# Side-chain swaps in a minibinder for an Actinomycetes DUF3263 protein

The target is the DUF3263 domain-containing protein from Actinomycetes.

Target sequence: MTIQQTRHAAPCLSPGPPLDVVAWRVCRLREAGFPAALAETLAHQRVDLHALLQLVDAGCPPELAARILSPLDDPWSSR

Starting binder: SSEEANLRAMRRVLRLSRRYERKAKAKGSARALSLVRIFRQGLRTNGPRMAREFLAAMMAWMRRVLGLPADADADD

Co-folded model of the target and the binder:
């Protein structure tokens, strides 16, 4: 159904104030193909979301992009 | 030792990444240059704690951004 694809491709918009910044970051990461658990982890970190999305847009696997840009004290960077 | 091998691998990767940034700059592609700089910053921040197979994967993606074969410079 193209409607669901369009709805999933709809912008990751917060319906209210910017209190949903973490939710928006999760949505953007999931839309780009990050697994749910990884997207949740990255959304709470001080990681450059724009850089993550640029790497994945260029074909970099999401887990590699996360390993490249994750903060130094992220114990879940290794698999 | 294993630590010495990791340091040599990291130094090689940093040297190659600098060469790749020069290639990206010479191409005149702002996108390629931006991506290579993102990779290089990640290498500087997180490289010492990365496994060598991840370093190799990073280098392969950097080569892909530049339009080079993924296995170019594998022995460099």
């Amino acid at each position: 159904m193209t409607i669901q694809q369009t709805r999933h491709a709809a912008p990751c918009l917060s319906p209210g104030p910017p209190l949903d910044v973490v939710a928006w970051r999760v949505c953007r990461l999931r839309e780009a193909g990050f697994p749910a658990a990884l997207a949740e982890t990255l959304a709470h970190q001080r990681v450059d979301l724009h850089a993550l999305l640029q790497l994945v847009d260029a074909g970099c696997p999401p887990e590699l992009a996360a390993r490249i840009l994750s903060p130094l004290d992220d114990p879940w960077s290794s698999r | 030792s294993s630590e010495e091998a990791n340091l040599r691998a990291m130094r090689r990767v940093l040297r190659l990444s600098r060469r790749y940034e020069r290639k990206a700059k010479a191409k005149g592609s702002a996108r390629a240059l931006s991506l290579v700089r993102i990779f290089r910053q990640g290498l500087r921040t997180n490289g010492p704690r990365m496994a060598r197979e991840f370093l190799a994967a990073m280098m392969a993606w950097m080569r892909r951004v530049l339009g080079l074969p993924a296995d170019a410079d594998a022995d460099d």

All complexes here are computed models, so the binding outcomes are predictions rather than measurements.

## W61I

In the starting design, our initial running best, binder W61 lies against target G59, C60, P61 and L64. Swapping it for isoleucine leaves predicted binding about the same, and the swap is not kept. The binder shifts, setting I61 against target A58, G59 and C60, while binder R64 gains a hydrogen bond to the A58 backbone. Such adjustments may offset the missing ring.

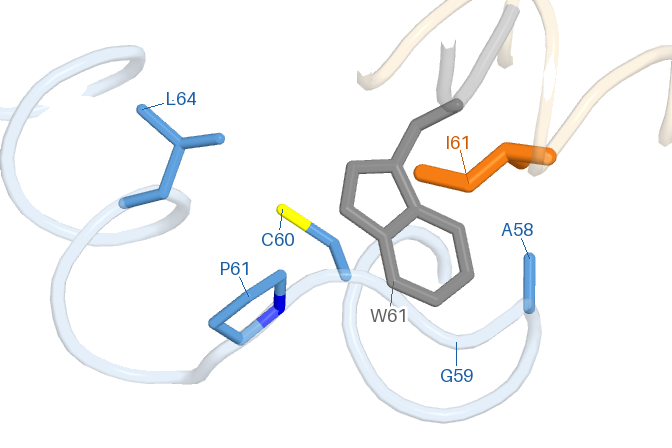
W61I, with the old side chain gray, the new one orange, and target A58, G59, C60, P61 and L64 blue. Only one of the repeated predictions is pictured each time, with dashes for its possible hydrogen bonds; only those that persist from model to model count as bonds in the text.

## S34N and L35K

Binder S34 only grazes target Q54, while its neighbor L35 rests on target Q54, L55 and A58. With asparagine and lysine in their places, predicted binding is far weaker. No reliable complex emerges, but I suspect the charge placed on a largely nonpolar patch.

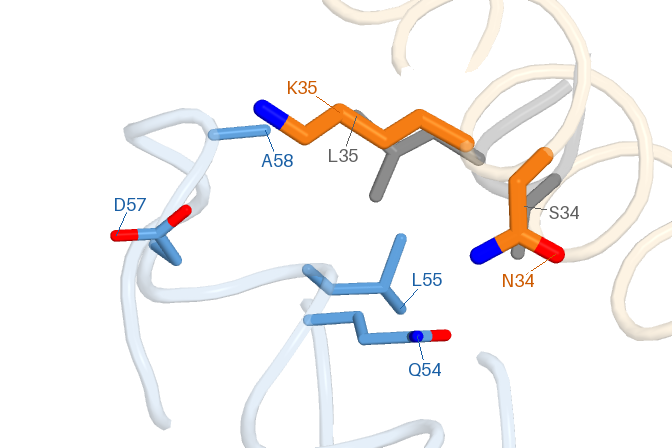
S34N and L35K beside target Q54, L55, D57 and A58.

## L35K

This mutant changes only the leucine that meets target Q54, L55 and A58. The predicted effect is strongly negative, again without a dependable pose. Lysine is therefore enough to do the damage, probably because burying its charge costs too much.

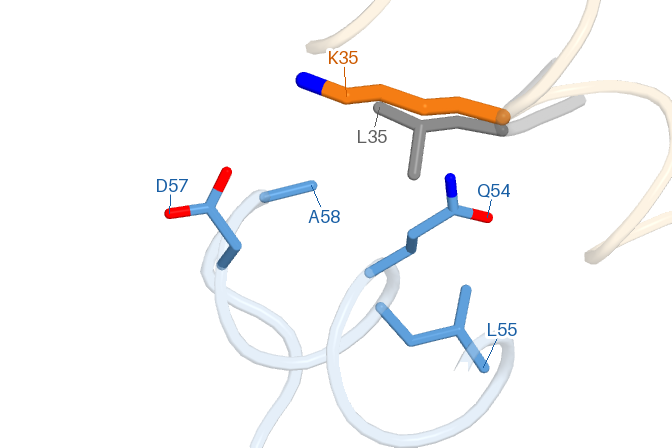
L35K with target Q54, L55, D57 and A58.

## T45V and N46L

Binder T45 has no lasting contact, but N46 hydrogen-bonds to the backbone of target R67, I68 and S70. Making both nonpolar is predicted to impair binding severely, and the binder's placement becomes uncertain. Leucine's side chain cannot form those bonds, which is the likeliest cause, though the swaps are not separated.

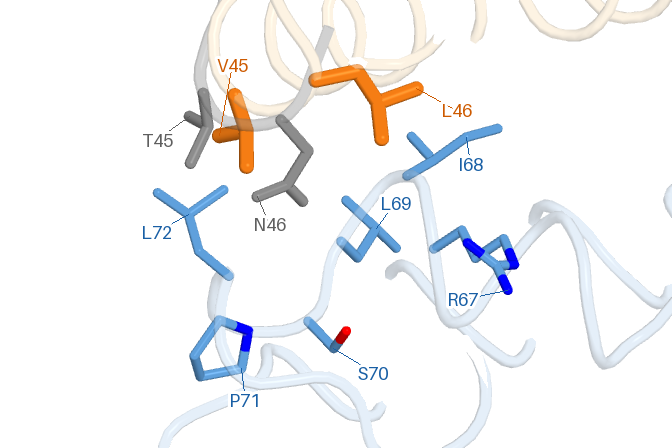
T45V and N46L along target residues R67 to L72.

## R49L

Binder R49, here replaced by leucine, only brushes target P71, D74 and S77. Predicted binding is weaker, with no trustworthy pose. Such light contacts hardly explain the loss, although a longer-range attraction to target D74 could contribute.

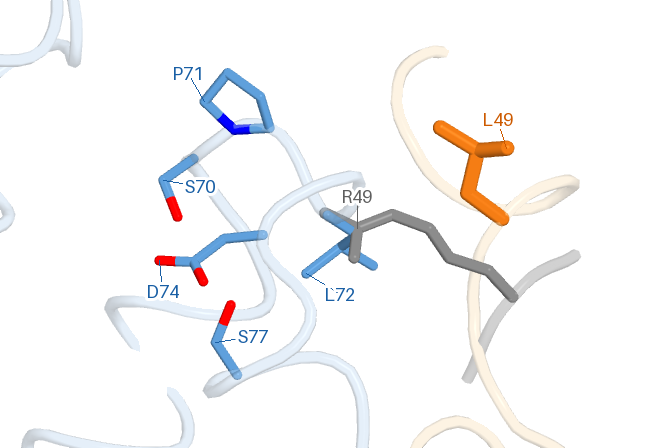
R49L near target P71, D74 and S77.

## F39R and F54L

Two binder rings go at once: F39, which sits against target L55, C60 and I68, and F54, which leans on target R67. The pair has a large negative predicted effect and yields no convincing complex. Arginine seems poorly suited to the greasy surroundings of position 39, but F54L may share the blame.

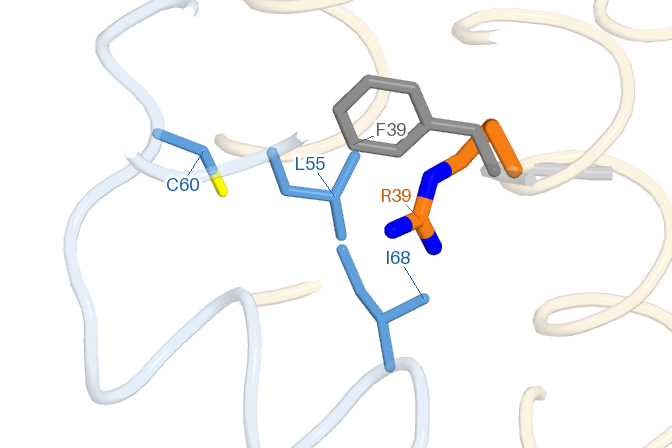
F39R, laid onto the earlier design's pose, with target L55, C60 and I68.

## M58F

Binder M58 contacts target L64 and I68. Phenylalanine keeps the position hydrophobic and is predicted to impair binding greatly. The binder cannot be placed reliably; perhaps a rigid ring will not fit where methionine can bend.

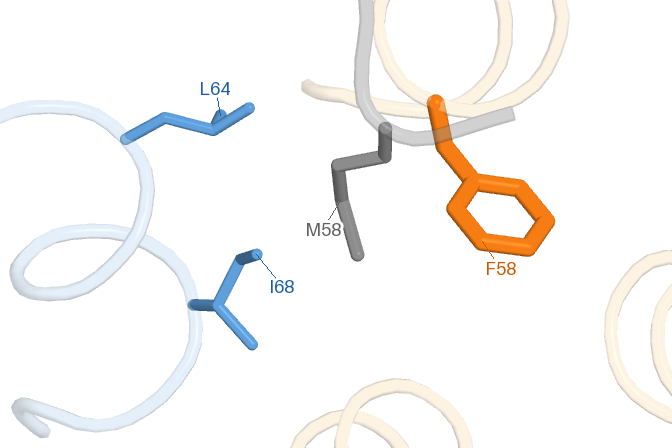
M58F next to target L64 and I68.

## G42F and M50Y

Both binder positions face target I68, with G42 just reaching it and M50 resting on it. Putting aromatic rings at both makes predicted binding much weaker. There is no firm pose to inspect, but crowding is plausible, especially where glycine leaves room for a close approach.

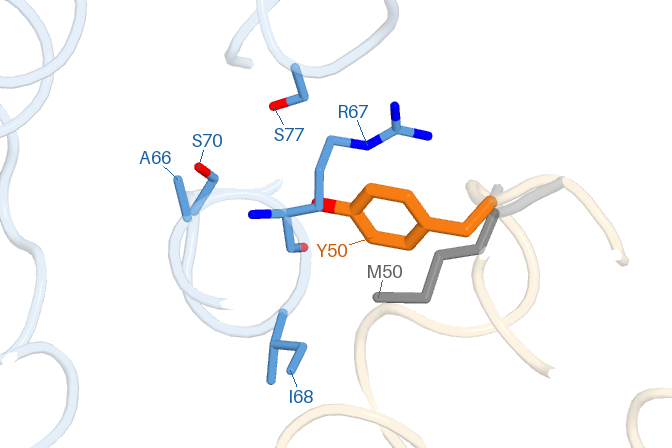
M50Y, superimposed on the earlier design's pose, near target R67, I68 and S70.

## I38R and F39L

Binder I38 nestles among target A51, Q54, L55 and L69, and binder F39 extends that contact to target C60 and I68. The predicted effect of swapping both is sharply negative, with the docking unresolved. A buried arginine and a smaller neighbor could each disrupt this hydrophobic cluster.

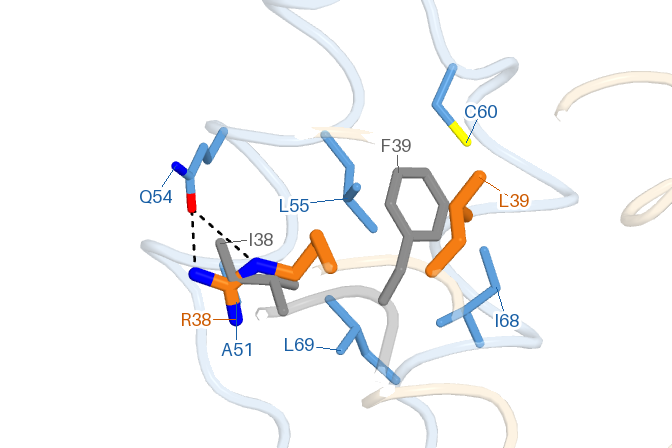
I38R and F39L among target A51, L55, I68 and L69.

## L35Y and F39Y

Tyrosines replace binder L35 and F39, which both touch target L55. Predicted binding is far weaker, and no well-defined complex results. Added bulk at 35, a hydroxyl without a partner at 39, or both may be responsible.

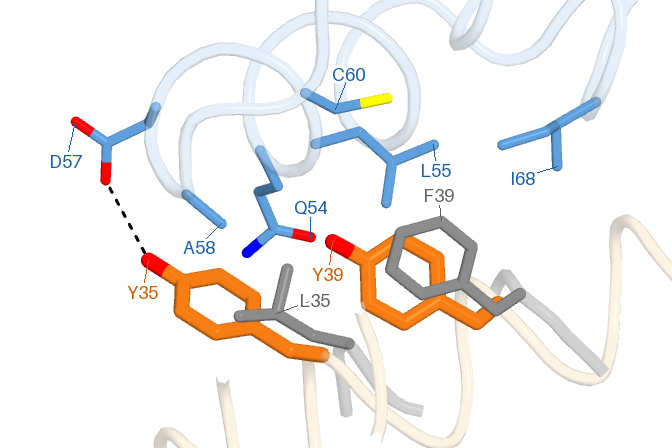
L35Y and F39Y facing target Q54, L55, A58, C60 and I68.

## R31N and I38F

Binder R31 forms a salt bridge with target D57, while binder I38 fills the space by target A51, L55 and L69. These swaps are predicted to impair binding badly, leaving the pose in doubt. Asparagine cannot supply the charge and phenylalanine may be too large, but their shares are unknown.

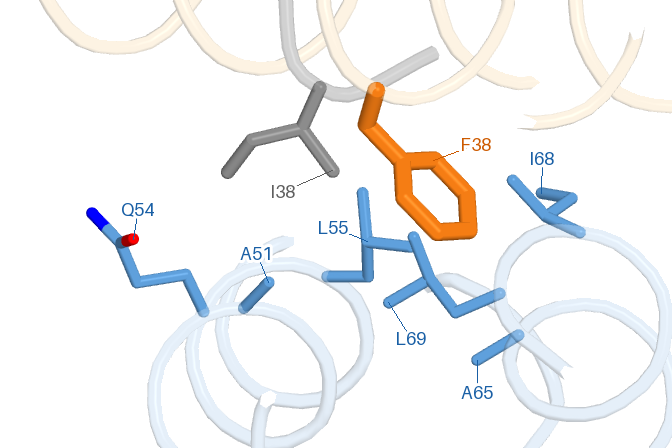
I38F, placed on the earlier design's pose, amid target A51, Q54, L55 and L69.

## T45I and F54I

The running best is still the starting design, where binder T45 has no stable partner and F54 meets target R67. With isoleucine at both positions, predicted binding is stronger, and this mutant becomes the running best.

Binder I45 now skims target L69, and I54 keeps the contact with target R67. Elsewhere, binder L35 loses target Q54 and binder W61 loses target L64, so the contacts offer no clear explanation. Isoleucine is more hydrophobic and more favorable in a helix than threonine, which may help, but neither swap can be credited alone.

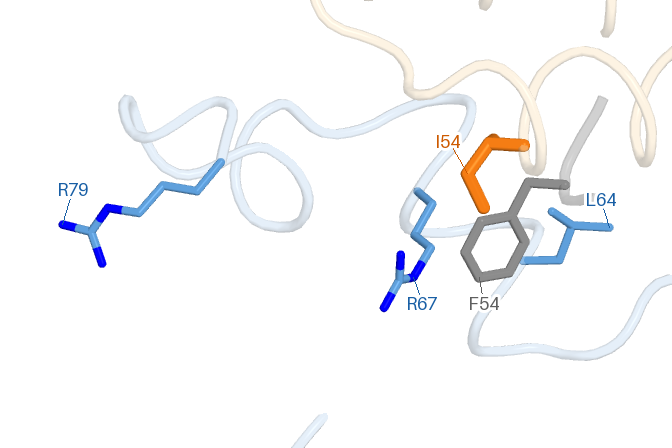
F54I with target L64, R67 and R79.

## Q41H and W61I

In this running best, binder Q41 lies on target L69, and binder W61 on target G59 and C60. The double swap is predicted to improve binding, and both changes are carried forward.

Binder H41 touches target L69 only lightly, and I61 retains target C60. The gains lie elsewhere: binder L35, I45 and M50 settle against target Q54, L69 and R67, respectively, although binder M58 leaves target I68. The helix may simply seat better. Since W61I alone is neutral in the starting design, the benefit could come from Q41H or from the combination of swaps.

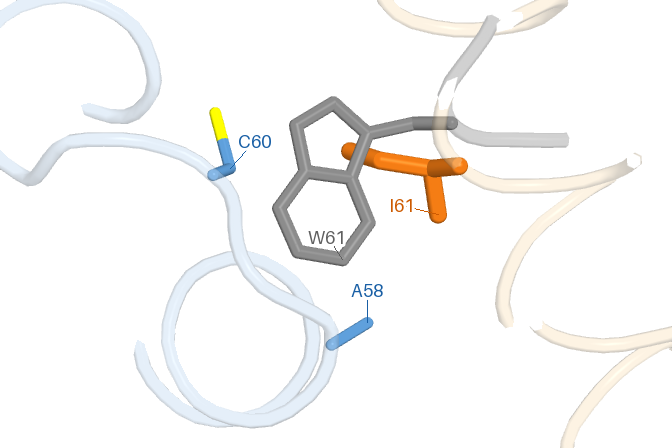
W61I by target A58 and C60, with the old binder laid onto the new pose.

## N46V and M50Q

Binder N46 now bonds to the backbone of target R67 and I68, and binder M50 lies against the same two residues. Changing them to valine and glutamine has a negative predicted effect. Binder V46 touches target I68 without those hydrogen bonds, Q50 only grazes target R67 and L72, and binder R64 loses its bond to the target A58 backbone. The new nonpolar contact apparently cannot repay these losses.

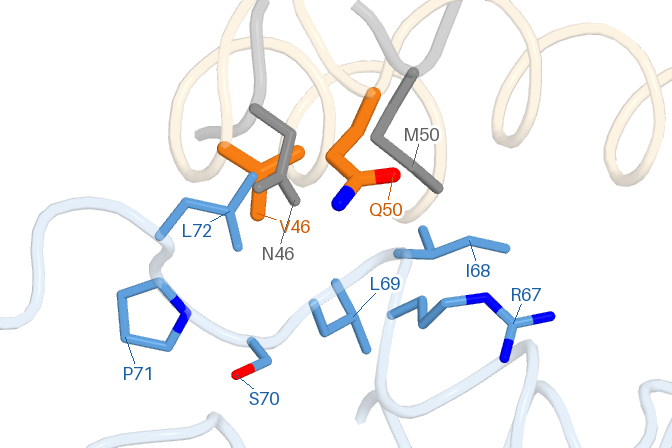
N46V and M50Q alongside target residues R67 to L72.

## F39Y and M50D

Here binder F39 starts against target L55 and I68, and binder M50 against target R67 and I68. The mutant's predicted binding is much weaker. Binder Y39 keeps the ring's partners, but D50 scarcely reaches target R67, and binder I45 comes away from target L69. Aspartate makes no salt bridge despite the nearby arginine. Lost packing and the cost of burying polar groups probably both matter.

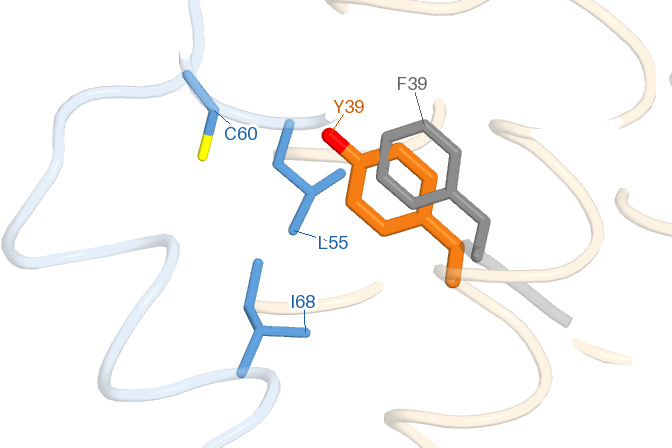
F39Y against target L55, C60 and I68.

## L35Q and N46Y

These swaps alter binder L35, on target Q54, L55 and A58, and binder N46, bonded to the target backbone at R67 and I68. They are predicted to impair binding heavily, and no credible pose remains. As with earlier mutants at these positions, the likely problem is losing a compact hydrophobe at one and a short, well-placed amide at the other.

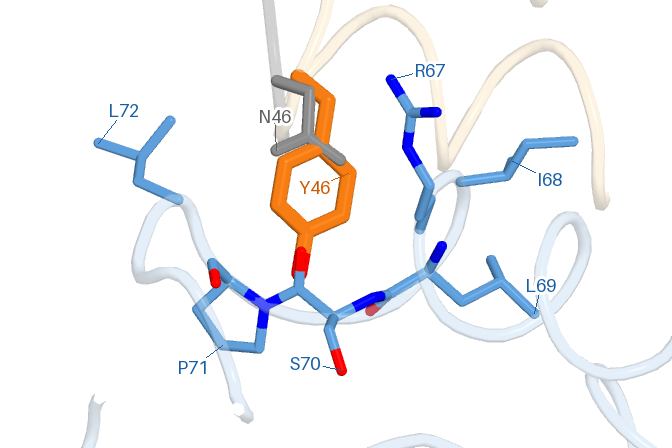
N46Y, overlaid on the earlier design's pose, with target residues R67 to L72.

## R49K

Binder R49 has no persistent target contact in the running best. Lysine leaves predicted binding essentially unchanged and is not adopted. It also finds no steady partner, and binder R64 loses its bond to the target A58 backbone. The contrast with R49L suggests that positive charge is useful here, though the two are tested in different backgrounds.

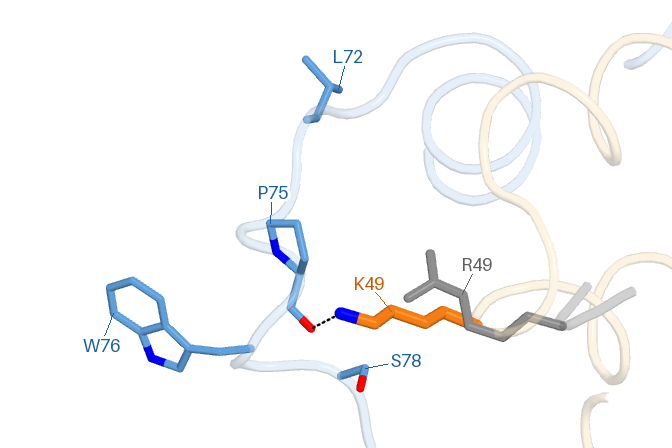
R49K with target L72, P75, W76 and S78.

## I38V

Valine trims one carbon from binder I38, which sits among target A51, Q54, L55 and L69. The predicted effect is positive, making this the running best. Binder V38 gives up target Q54 but keeps the hydrophobic partners. A tight site that prefers a small branched side chain would fit both this result and the mutants carrying arginine or phenylalanine here.

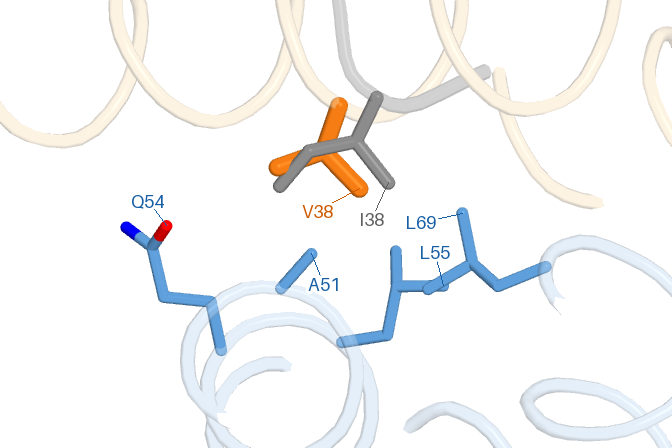
I38V among target A51, Q54, L55 and L69.

## What this target wants from a binder

The best design overall carries I38V, Q41H, T45I, F54I and W61I, and its predicted binding is far stronger than that of the start, with a confidently modeled interface.

Final binder: SSEEANLRAMRRVLRLSRRYERKAKAKGSARALSLVRVFRHGLRINGPRMAREILAAMMAIMRRVLGLPADADADD

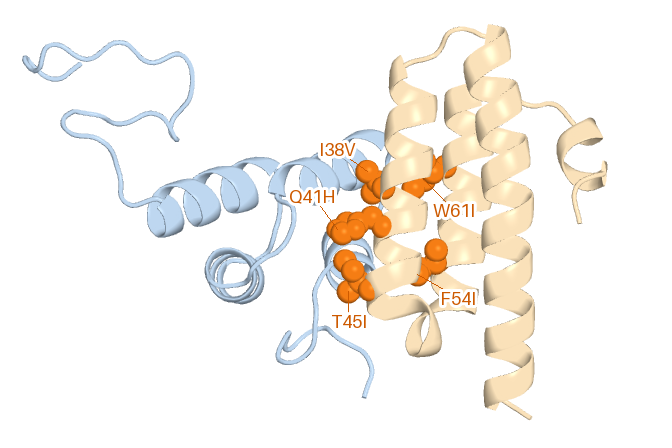
The final complex, with the target pale blue, the binder pale orange, and side chains that differ from the start as orange spheres.

The predictions favor a hydrophobic face of modest bulk along the binder's second helix. Binder L35, V38 and F39 together cover target A51, Q54, L55, A58 and L69. Farther along, binder I45, M50 and I54 meet target R67 to L69, and binder I61 rests on target C60. Methionine is preferred to phenylalanine at binder position 58.

Polar contacts complete the modeled interface. Binder N46 offers a short amide to the backbone of target R67, I68 and S70, and binder S34 hydrogen-bonds to target Q54. Binder R31 and E53 form salt bridges with target D57 and R67, respectively.

The predictions disfavor mutants that put charged or polar groups at binder positions 35, 38, 39 or 50, add rings at 35, 38, 42, 50 or 58, replace N46, or remove the charge at 49. Among those losses, only L35K, R49L and M58F are isolated, so the other warnings rest on paired swaps and are less certain.